Reading a nanobody interface on 6-O-methylguanine-DNA methyltransferase, one substitution at a time

The target is 6-O-methylguanine-DNA methyltransferase from Debaryomycetaceae, possibly one domain of it: MRLTDESKAFHFGVYSIVFQIPYGKVTSYGHIAYLLNKPQNSRQVGSSLKHCSFIISQLNENLDPSNSDWLNVNELPWWRVVSSSGKISPREANGQYIQRDKLLQENVAVSEGHMVDMDEYGWFPEDINY
The starting binder is a nanobody, numbered sequentially along its chain: QVQLVETGGGLVQAGGSLRLSCAASGRNSSRYPMAWFRQAPGTEREFVALILRPSFALYADSVKGRFVISRDNDKNMAYLQMNSLKSEDTAIYYCGAAKRFTVDLSGMEDVVAYWGQGTQVTVSS

Co-folded model of the target and the binder:
Amino acid sequence: MRLTDESKAFHFGVYSIVFQIPYGKVTSYGHIAYLLNKPQNSRQVGSSLKHCSFIISQLNENLDPSNSDWLNVNELPWWRVVSSSGKISPREANGQYIQRDKLLQENVAVSEGHMVDMDEYGWFPEDINY
Amino acid sequence: QVQLVETGGGLVQAGGSLRLSCAASGRNSSRYPMAWFRQAPGTEREFVALILRPSFALYADSVKGRFVISRDNDKNMAYLQMNSLKSEDTAIYYCGAAKRFTVDLSGMEDVVAYWGQGTQVTVSS
């Protein structure tokens, strides 16, 4: 299924923001939506990250890795995005535990209830560069 | 600070073509999404086109298929190629540099941080 131009721009915006989340920090789906000036679209941010491998393959269509618009899905720090409360989303195929392990590798504490302290680890800029 | 200067406006016959240029200068000028807006007399300024990267452009429905936005980051230039021009395309065209990306076209103007002075495009019938 091909993405529309508007859908491609939205997803590119999501990934551009996610690439800028600092090591050892997290942000929320809602804050990403806020930065895109689409504050009611946090679910669409979640969907973008859930399907990032497929979507990035579509965004990269007809691009080679040397193109500045080419996105390296293997470097996308999707694990740095959690809910506004700090909860790590349930994922198929042990994805919740994969996200926890990646966060622990960055010294971001994750509780037994799969919660991150957003006061300590949260990243919530008002503006971002593209 | 980013400074923006538009060129290429003028008078053109309906059905004709015109190419607008926007020269950007200043620190990190190539890092901003670039957009074109237009304002006809008696109307609000409206979004025309946005470009993030050469492969990622967004258009207002009224210009899709007729206008093409592009950019050349090496020259710090953005362009708007306007084809099949109609009398309703008559407006002052503004180049803008946005600090934040949005796909909500009604909110795009609010995220523009730097504006050019505008260039007049007049389409005669």
The structures and the binding effects described here were all computed, not measured.

Arg53 sits in the binder's second binding loop, CDR2. What happens with Arg53→Asn?

Prediction: the substitution is disfavored by the calculation, so the starting design remains the current lead. Arg53 packs against the target's Phe12 and Asp69, hydrogen-bonds to the backbone of Ser68 and forms a salt bridge with Asp69. Asn53 has no reliably modelled position. Being uncharged, it cannot rebuild the salt bridge, though this variant alone does not show whether that is the cause.

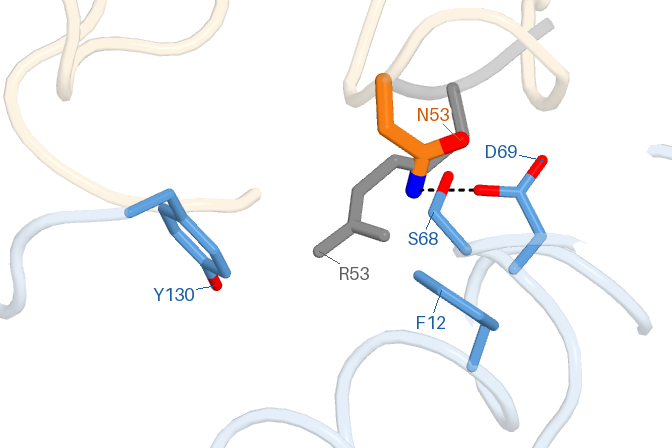
Arg53→Asn near target residues Phe12, Ser68, Asp69 and Tyr130, with the old side chain in gray, the new one in orange and the target in blue. These views use one predicted model apiece and draw its polar contacts as dashes; the text goes by what most predictions agree on, which may be fewer bonds.

Suppose the same CDR2 position changes together with one in CDR3, the third binding loop: Arg53→Leu/Phe101→Pro. How does the pair fare?

Prediction: disfavored by the calculation; the lead is unchanged. Besides the Arg53 contacts, the variant puts at risk those of Phe101, which packs on the target's Ala9, Gly13, Leu36 and Tyr130. Neither new side chain is placed with confidence. Proline lacks the aromatic ring of phenylalanine, which may matter, but the pair cannot say which substitution does the harm.

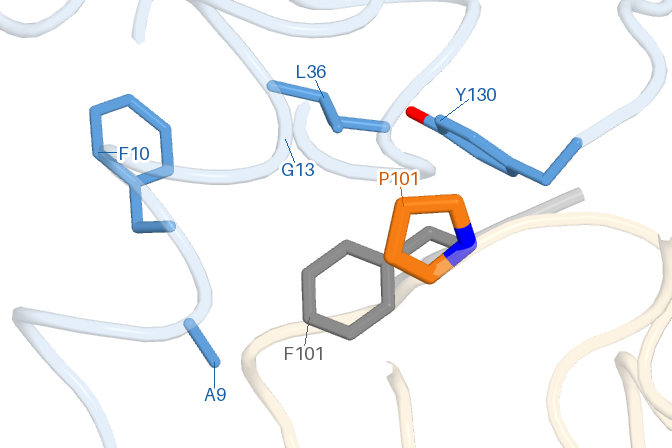
Phe101→Pro near target residues Ala9, Phe10, Gly13, Leu36 and Tyr130.

Further along CDR3, what does Val103→Arg do?

Prediction: the calculation disfavors it, and the lead stays as it was. Val103 rests against the target's Ala9, Phe10 and Lys38. The model finds no dependable position for Arg103. A plausible reason is charge: arginine brings a positive group close to Lys38, which is also positive.

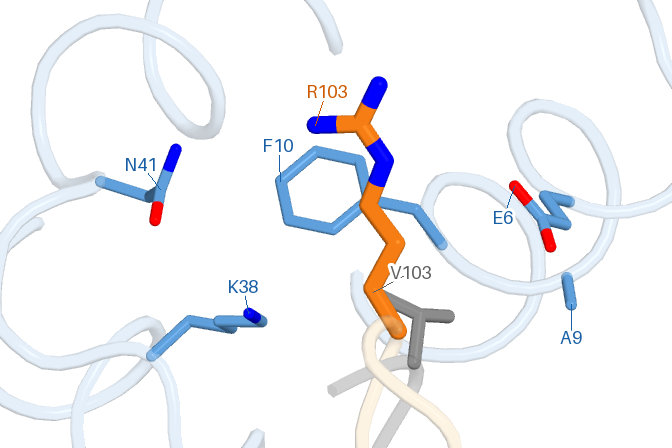
Val103→Arg near target residues Glu6, Ala9, Phe10, Lys38 and Asn41.

Leu58 lies at the far end of CDR2. Is Leu58→Asn an acceptable exchange?

Prediction: no, it is disfavored by the calculation, and the lead is kept. Leu58 packs on the target's Glu6, while Asn58 cannot be positioned with any certainty. Asparagine is polar and offers less hydrophobic surface for packing, which probably contributes.

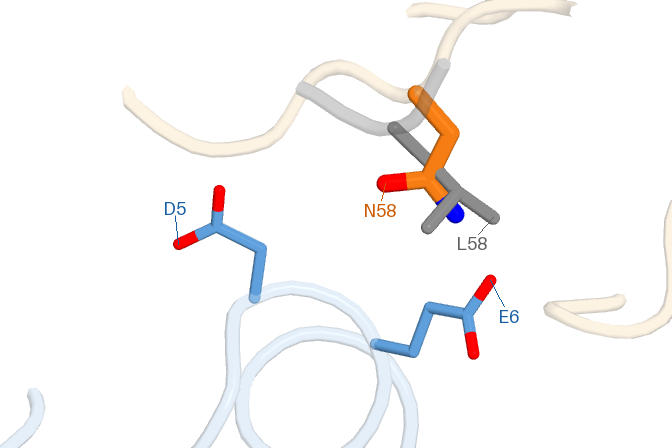
Leu58→Asn near target residues Asp5 and Glu6.

Thr102, in CDR3, is a small polar residue. What follows from Thr102→Tyr?

Prediction: the calculation is neutral, ranking the variant about level with the lead, which is not replaced. Thr102 packs on the target's Asn37; Tyr102 does too, and adds a hydrogen bond to it. Elsewhere, Arg100 loses its hydrogen bond to the backbone of Tyr34, and Phe101 loses its packing on Ala9. The gain and the losses may roughly cancel.

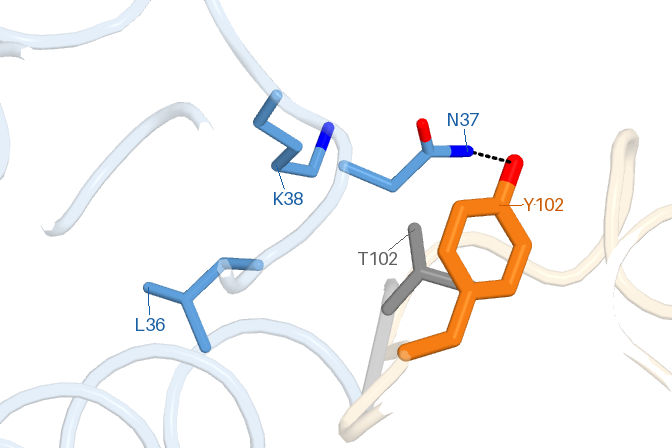
Thr102→Tyr near target residues Leu36, Asn37 and Lys38.

Now two arginines change at once, one in CDR2 and one in CDR3: Arg53→Val/Arg100→Trp. What is the verdict?

Prediction: this double substitution is disfavored by the calculation, leaving the lead in place. Arg100 hydrogen-bonds to the backbone of the target's Tyr34 and packs on Leu35; Arg53 has the Phe12, Ser68 and Asp69 contacts already described. Val53 and Trp100 both lack a trustworthy placement. Two positive charges disappear together, so their separate effects remain unknown.

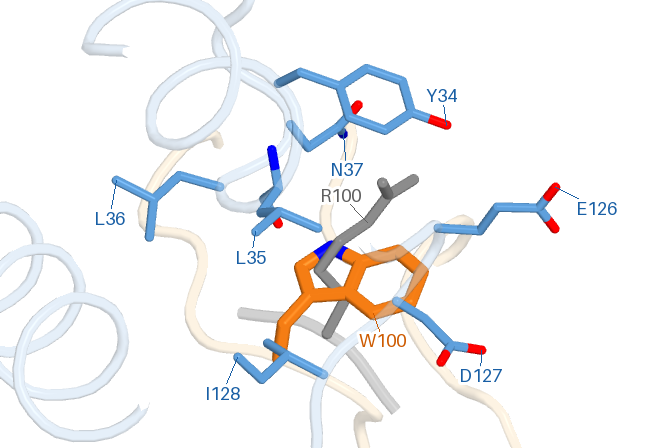
Arg100→Trp near target residues Tyr34, Leu35, Leu36, Asn37, Glu126, Asp127 and Ile128.

What if position 53 gives up its side chain altogether, with Arg53→Gly?

Prediction: it is favored by the calculation, and the variant becomes the current lead. Gly53 keeps only slight contact with the target's Phe12 and Asp69, and the salt bridge is gone. Meanwhile, Leu52 gains packing on Ala9, and Phe101 gains a backbone-to-backbone hydrogen bond with Leu35, although Arg100 loses its hydrogen bond to the backbone of Tyr34. Glycine's small size may let neighboring residues settle closer, but the contacts do not fully explain the result.

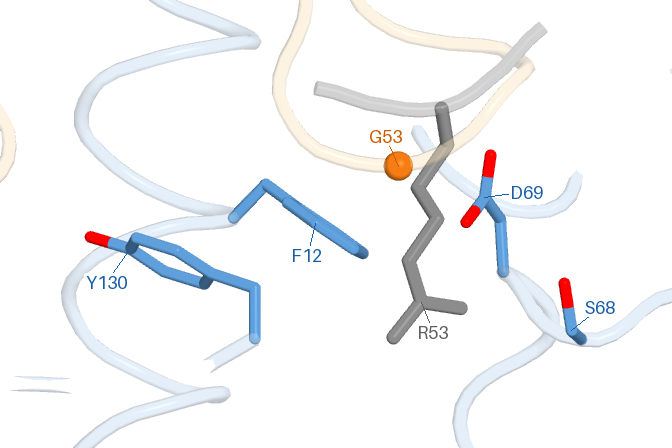
Arg53→Gly near target residues Phe12, Ser68, Asp69 and Tyr130.

With Gly53 in place, can a smaller hydrophobic residue stand in at CDR3 position 101, as Phe101→Leu?

Prediction: the calculation disfavors the swap, and the Gly53 design stays in the lead. Phe101 packs on the target's Ala9, Gly13, Leu36 and Tyr130, and its backbone hydrogen-bonds with those of Leu35 and Asn37. Leu101 keeps the packing on Gly13, Leu36 and Tyr130 but loses Ala9 and both backbone bonds. Leucine's smaller, non-aromatic side chain probably fills this site less well.

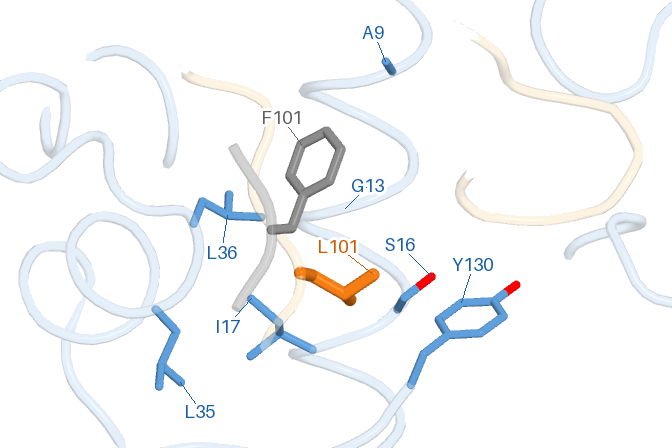
Phe101→Leu near target residues Ala9, Gly13, Ser16, Ile17, Leu35, Leu36 and Tyr130.

Arg31 belongs to CDR1, the first binding loop. Does Arg31→Lys, which preserves the positive charge, make a difference?

Prediction: it does, and it is disfavored by the calculation; the lead does not change. Arg31 packs on the target's Asn129 and shares a backbone-to-backbone hydrogen bond with Tyr130. Lys31 packs on both residues but loses that bond. Since the charge is kept, the missing backbone bond is the likelier reason.

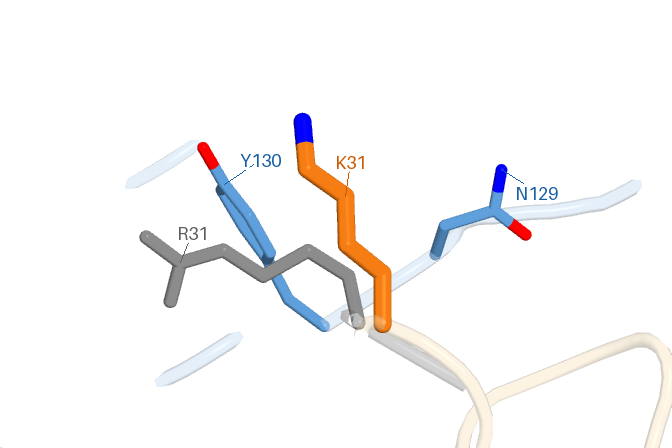
Arg31→Lys near target residues Asn129 and Tyr130.

The reverse exchange can be tried at the start of CDR3: what does Lys99→Arg bring?

Prediction: the calculation sees no real difference, and the lead carries on. The backbone of Lys99 hydrogen-bonds with that of the target's Ile128. Arg99 loses this bond and instead packs on Asp127, where its positive charge is at least compatible with the negative one.

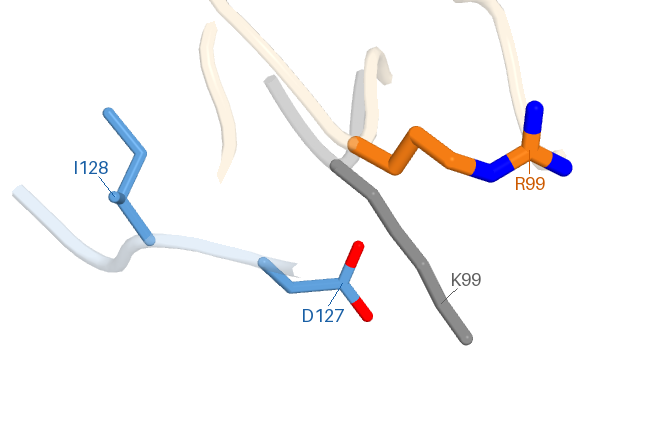
Lys99→Arg near target residues Asp127 and Ile128.

In CDR1, what is the effect of giving position 28 a negative charge, Asn28→Glu?

Prediction: neither favored nor disfavored by the calculation, so the lead remains. Asn28 makes only marginal contact with the target's Asn129, and Glu28 has no lasting contact at all. With so little at stake here, a neutral result is unsurprising.

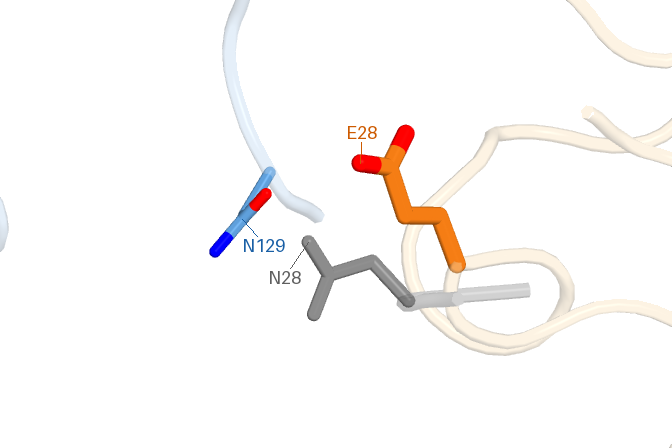
Asn28→Glu near target residue Asn129.

Pro54 is next to Gly53 in CDR2. How does Pro54→Thr compare?

Prediction: favored by the calculation, and Thr54 is carried forward in a new lead. Pro54 makes only fleeting contact with the target's Ser68 and Asp69, whereas Thr54 hydrogen-bonds to Asp69 through both its backbone and its side chain. In CDR1, Asn28 gains packing on Tyr130 and a hydrogen bond to its backbone, and Tyr32 also packs there. Arg31 loses its Asn129 packing and its backbone bond with Tyr130, and Arg100 its packing on Tyr34. The likely benefit is threonine's polar hydroxyl beside a charged aspartate.

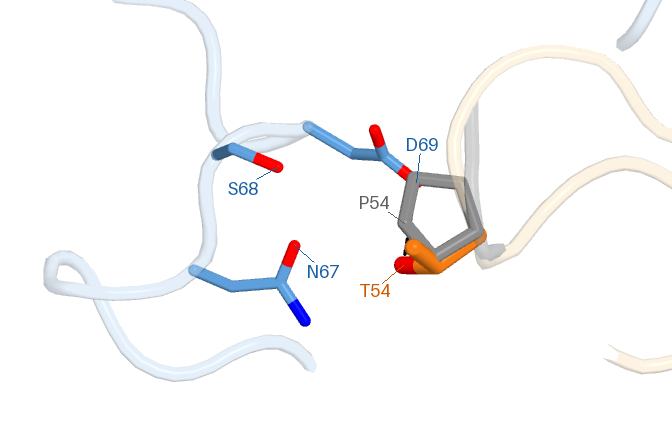
Pro54→Thr near target residues Asn67, Ser68 and Asp69.

Two CDR3 positions now change together: Ala98→Pro/Thr102→Leu. What does the pair do?

Prediction: the pair is favored by the calculation, and both substitutions enter the new lead. Ala98 hardly meets the target's Tyr130, while the backbone of Pro98 hydrogen-bonds to it. Thr102 hydrogen-bonds to the backbone of Leu36; Leu102 instead packs on Ala9, Phe10 and Lys38, and its backbone hydrogen-bonds to Asn37. In CDR1, Asn28 trades its side-chain contacts with Tyr130 for a backbone-to-backbone bond, and Arg31 shifts its packing from Tyr130 to Phe12. Val2, in the framework, gains packing on Tyr130. Hydrophobic leucine suits Ala9 and Phe10, but the two substitutions are never separated.

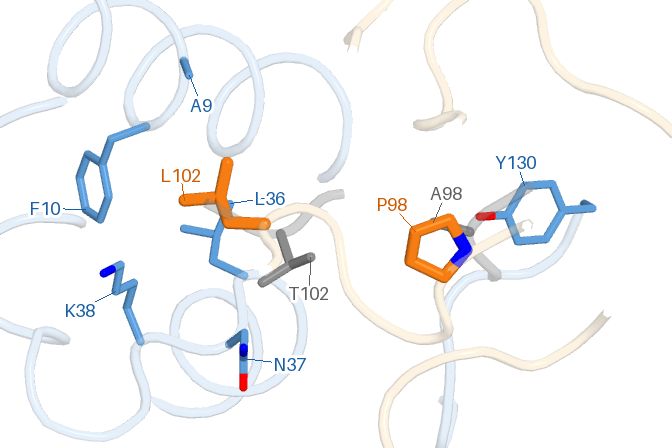
Thr102→Leu/Ala98→Pro near target residues Ala9, Phe10, Leu36, Asn37, Lys38 and Tyr130.

Can a smaller aromatic ring serve in CDR1, with Tyr32→His?

Prediction: the calculation rates it about equal to the lead, which is retained. Tyr32 packs on the target's Gln20, Asn129 and Tyr130; His32 keeps only Tyr130. Ser29 gains a backbone-to-backbone hydrogen bond with Tyr130, which may offset the loss.

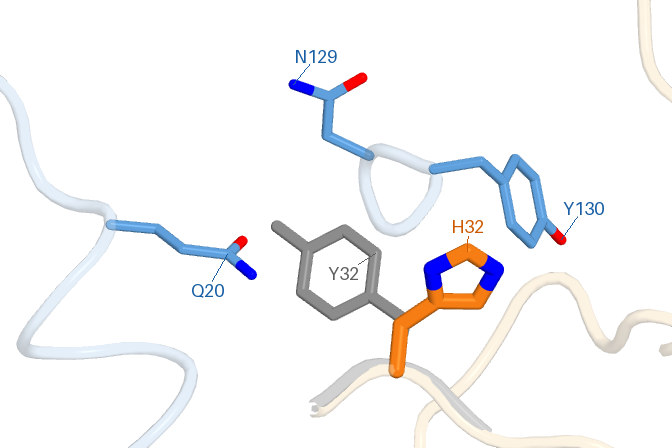
Tyr32→His near target residues Gln20, Asn129 and Tyr130.

Leu52 is a hydrophobic CDR2 residue. Is Leu52→Met, another hydrophobic side chain, equivalent?

Prediction: not here; it is disfavored by the calculation, and the lead holds. Both side chains pack on the target's Ala9 and Phe12. The only recorded loss is distant, the backbone bond between Asn28 and Tyr130, so the contacts explain little.

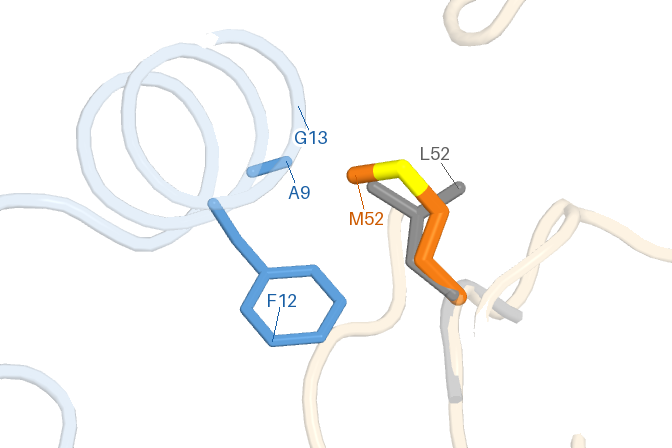
Leu52→Met near target residues Ala9, Phe12 and Gly13.

At the base of CDR3, what does the polar substitution Ala97→Asn change?

Prediction: nothing decisive; the calculation leaves it level with the lead, which stands. Ala97 and Asn97 both pack on the target's Tyr130. Leu102 gains packing on Asn37, and Val103 on Ala9 and Phe10, while Val2 and Asn28 lose their Tyr130 contacts and Tyr32 loses Gln20. These shifts may balance.

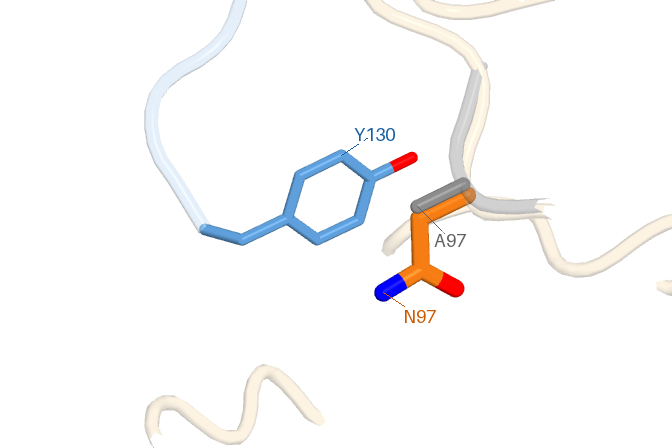
Ala97→Asn near target residue Tyr130.

The best design overall carries Arg53→Gly, Pro54→Thr, Ala98→Pro and Thr102→Leu, and is predicted to be far better than the start: QVQLVETGGGLVQAGGSLRLSCAASGRNSSRYPMAWFRQAPGTEREFVALILGTSFALYADSVKGRFVISRDNDKNMAYLQMNSLKSEDTAIYYCGAPKRFLVDLSGMEDVVAYWGQGTQVTVSS

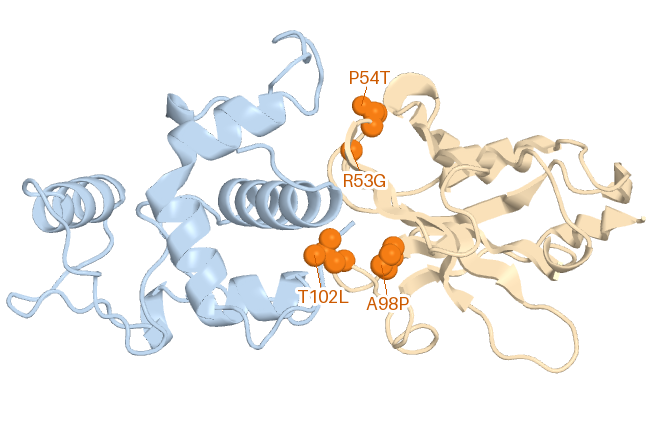
The whole final complex, with the target in pale blue, the binder in pale orange and the side chains that differ from the start as orange spheres.

What does this target want from a binder? The predictions favor a hydrophobic core facing its helices. Phenylalanine at 101 is preferred to leucine, leucine at 52 to methionine and leucine at 58 to asparagine, while valine at 103 is preferred to arginine, which would sit near Lys38. Leucine at 102 looks suitable beside Ala9 and Phe10, though its benefit is known only together with Pro98.

Around Asp69, the predictions favor glycine at 53 and a hydrogen-bonding threonine at 54. Asparagine at 53 is disfavored; leucine and valine there failed only in pairs, so their own effects are uncertain. Arginine is preferred to lysine at 31. Arg100 is modelled in a salt bridge with Asp127 and is worth keeping, although its replacement was tried only alongside another change. Positions 28, 32, 97 and 99 tolerated the single substitution tried at each. The main things to avoid are trimming the hydrophobic contacts, placing positive charge near Lys38, and assuming that a visible salt bridge, like that of Arg53, must be worth keeping.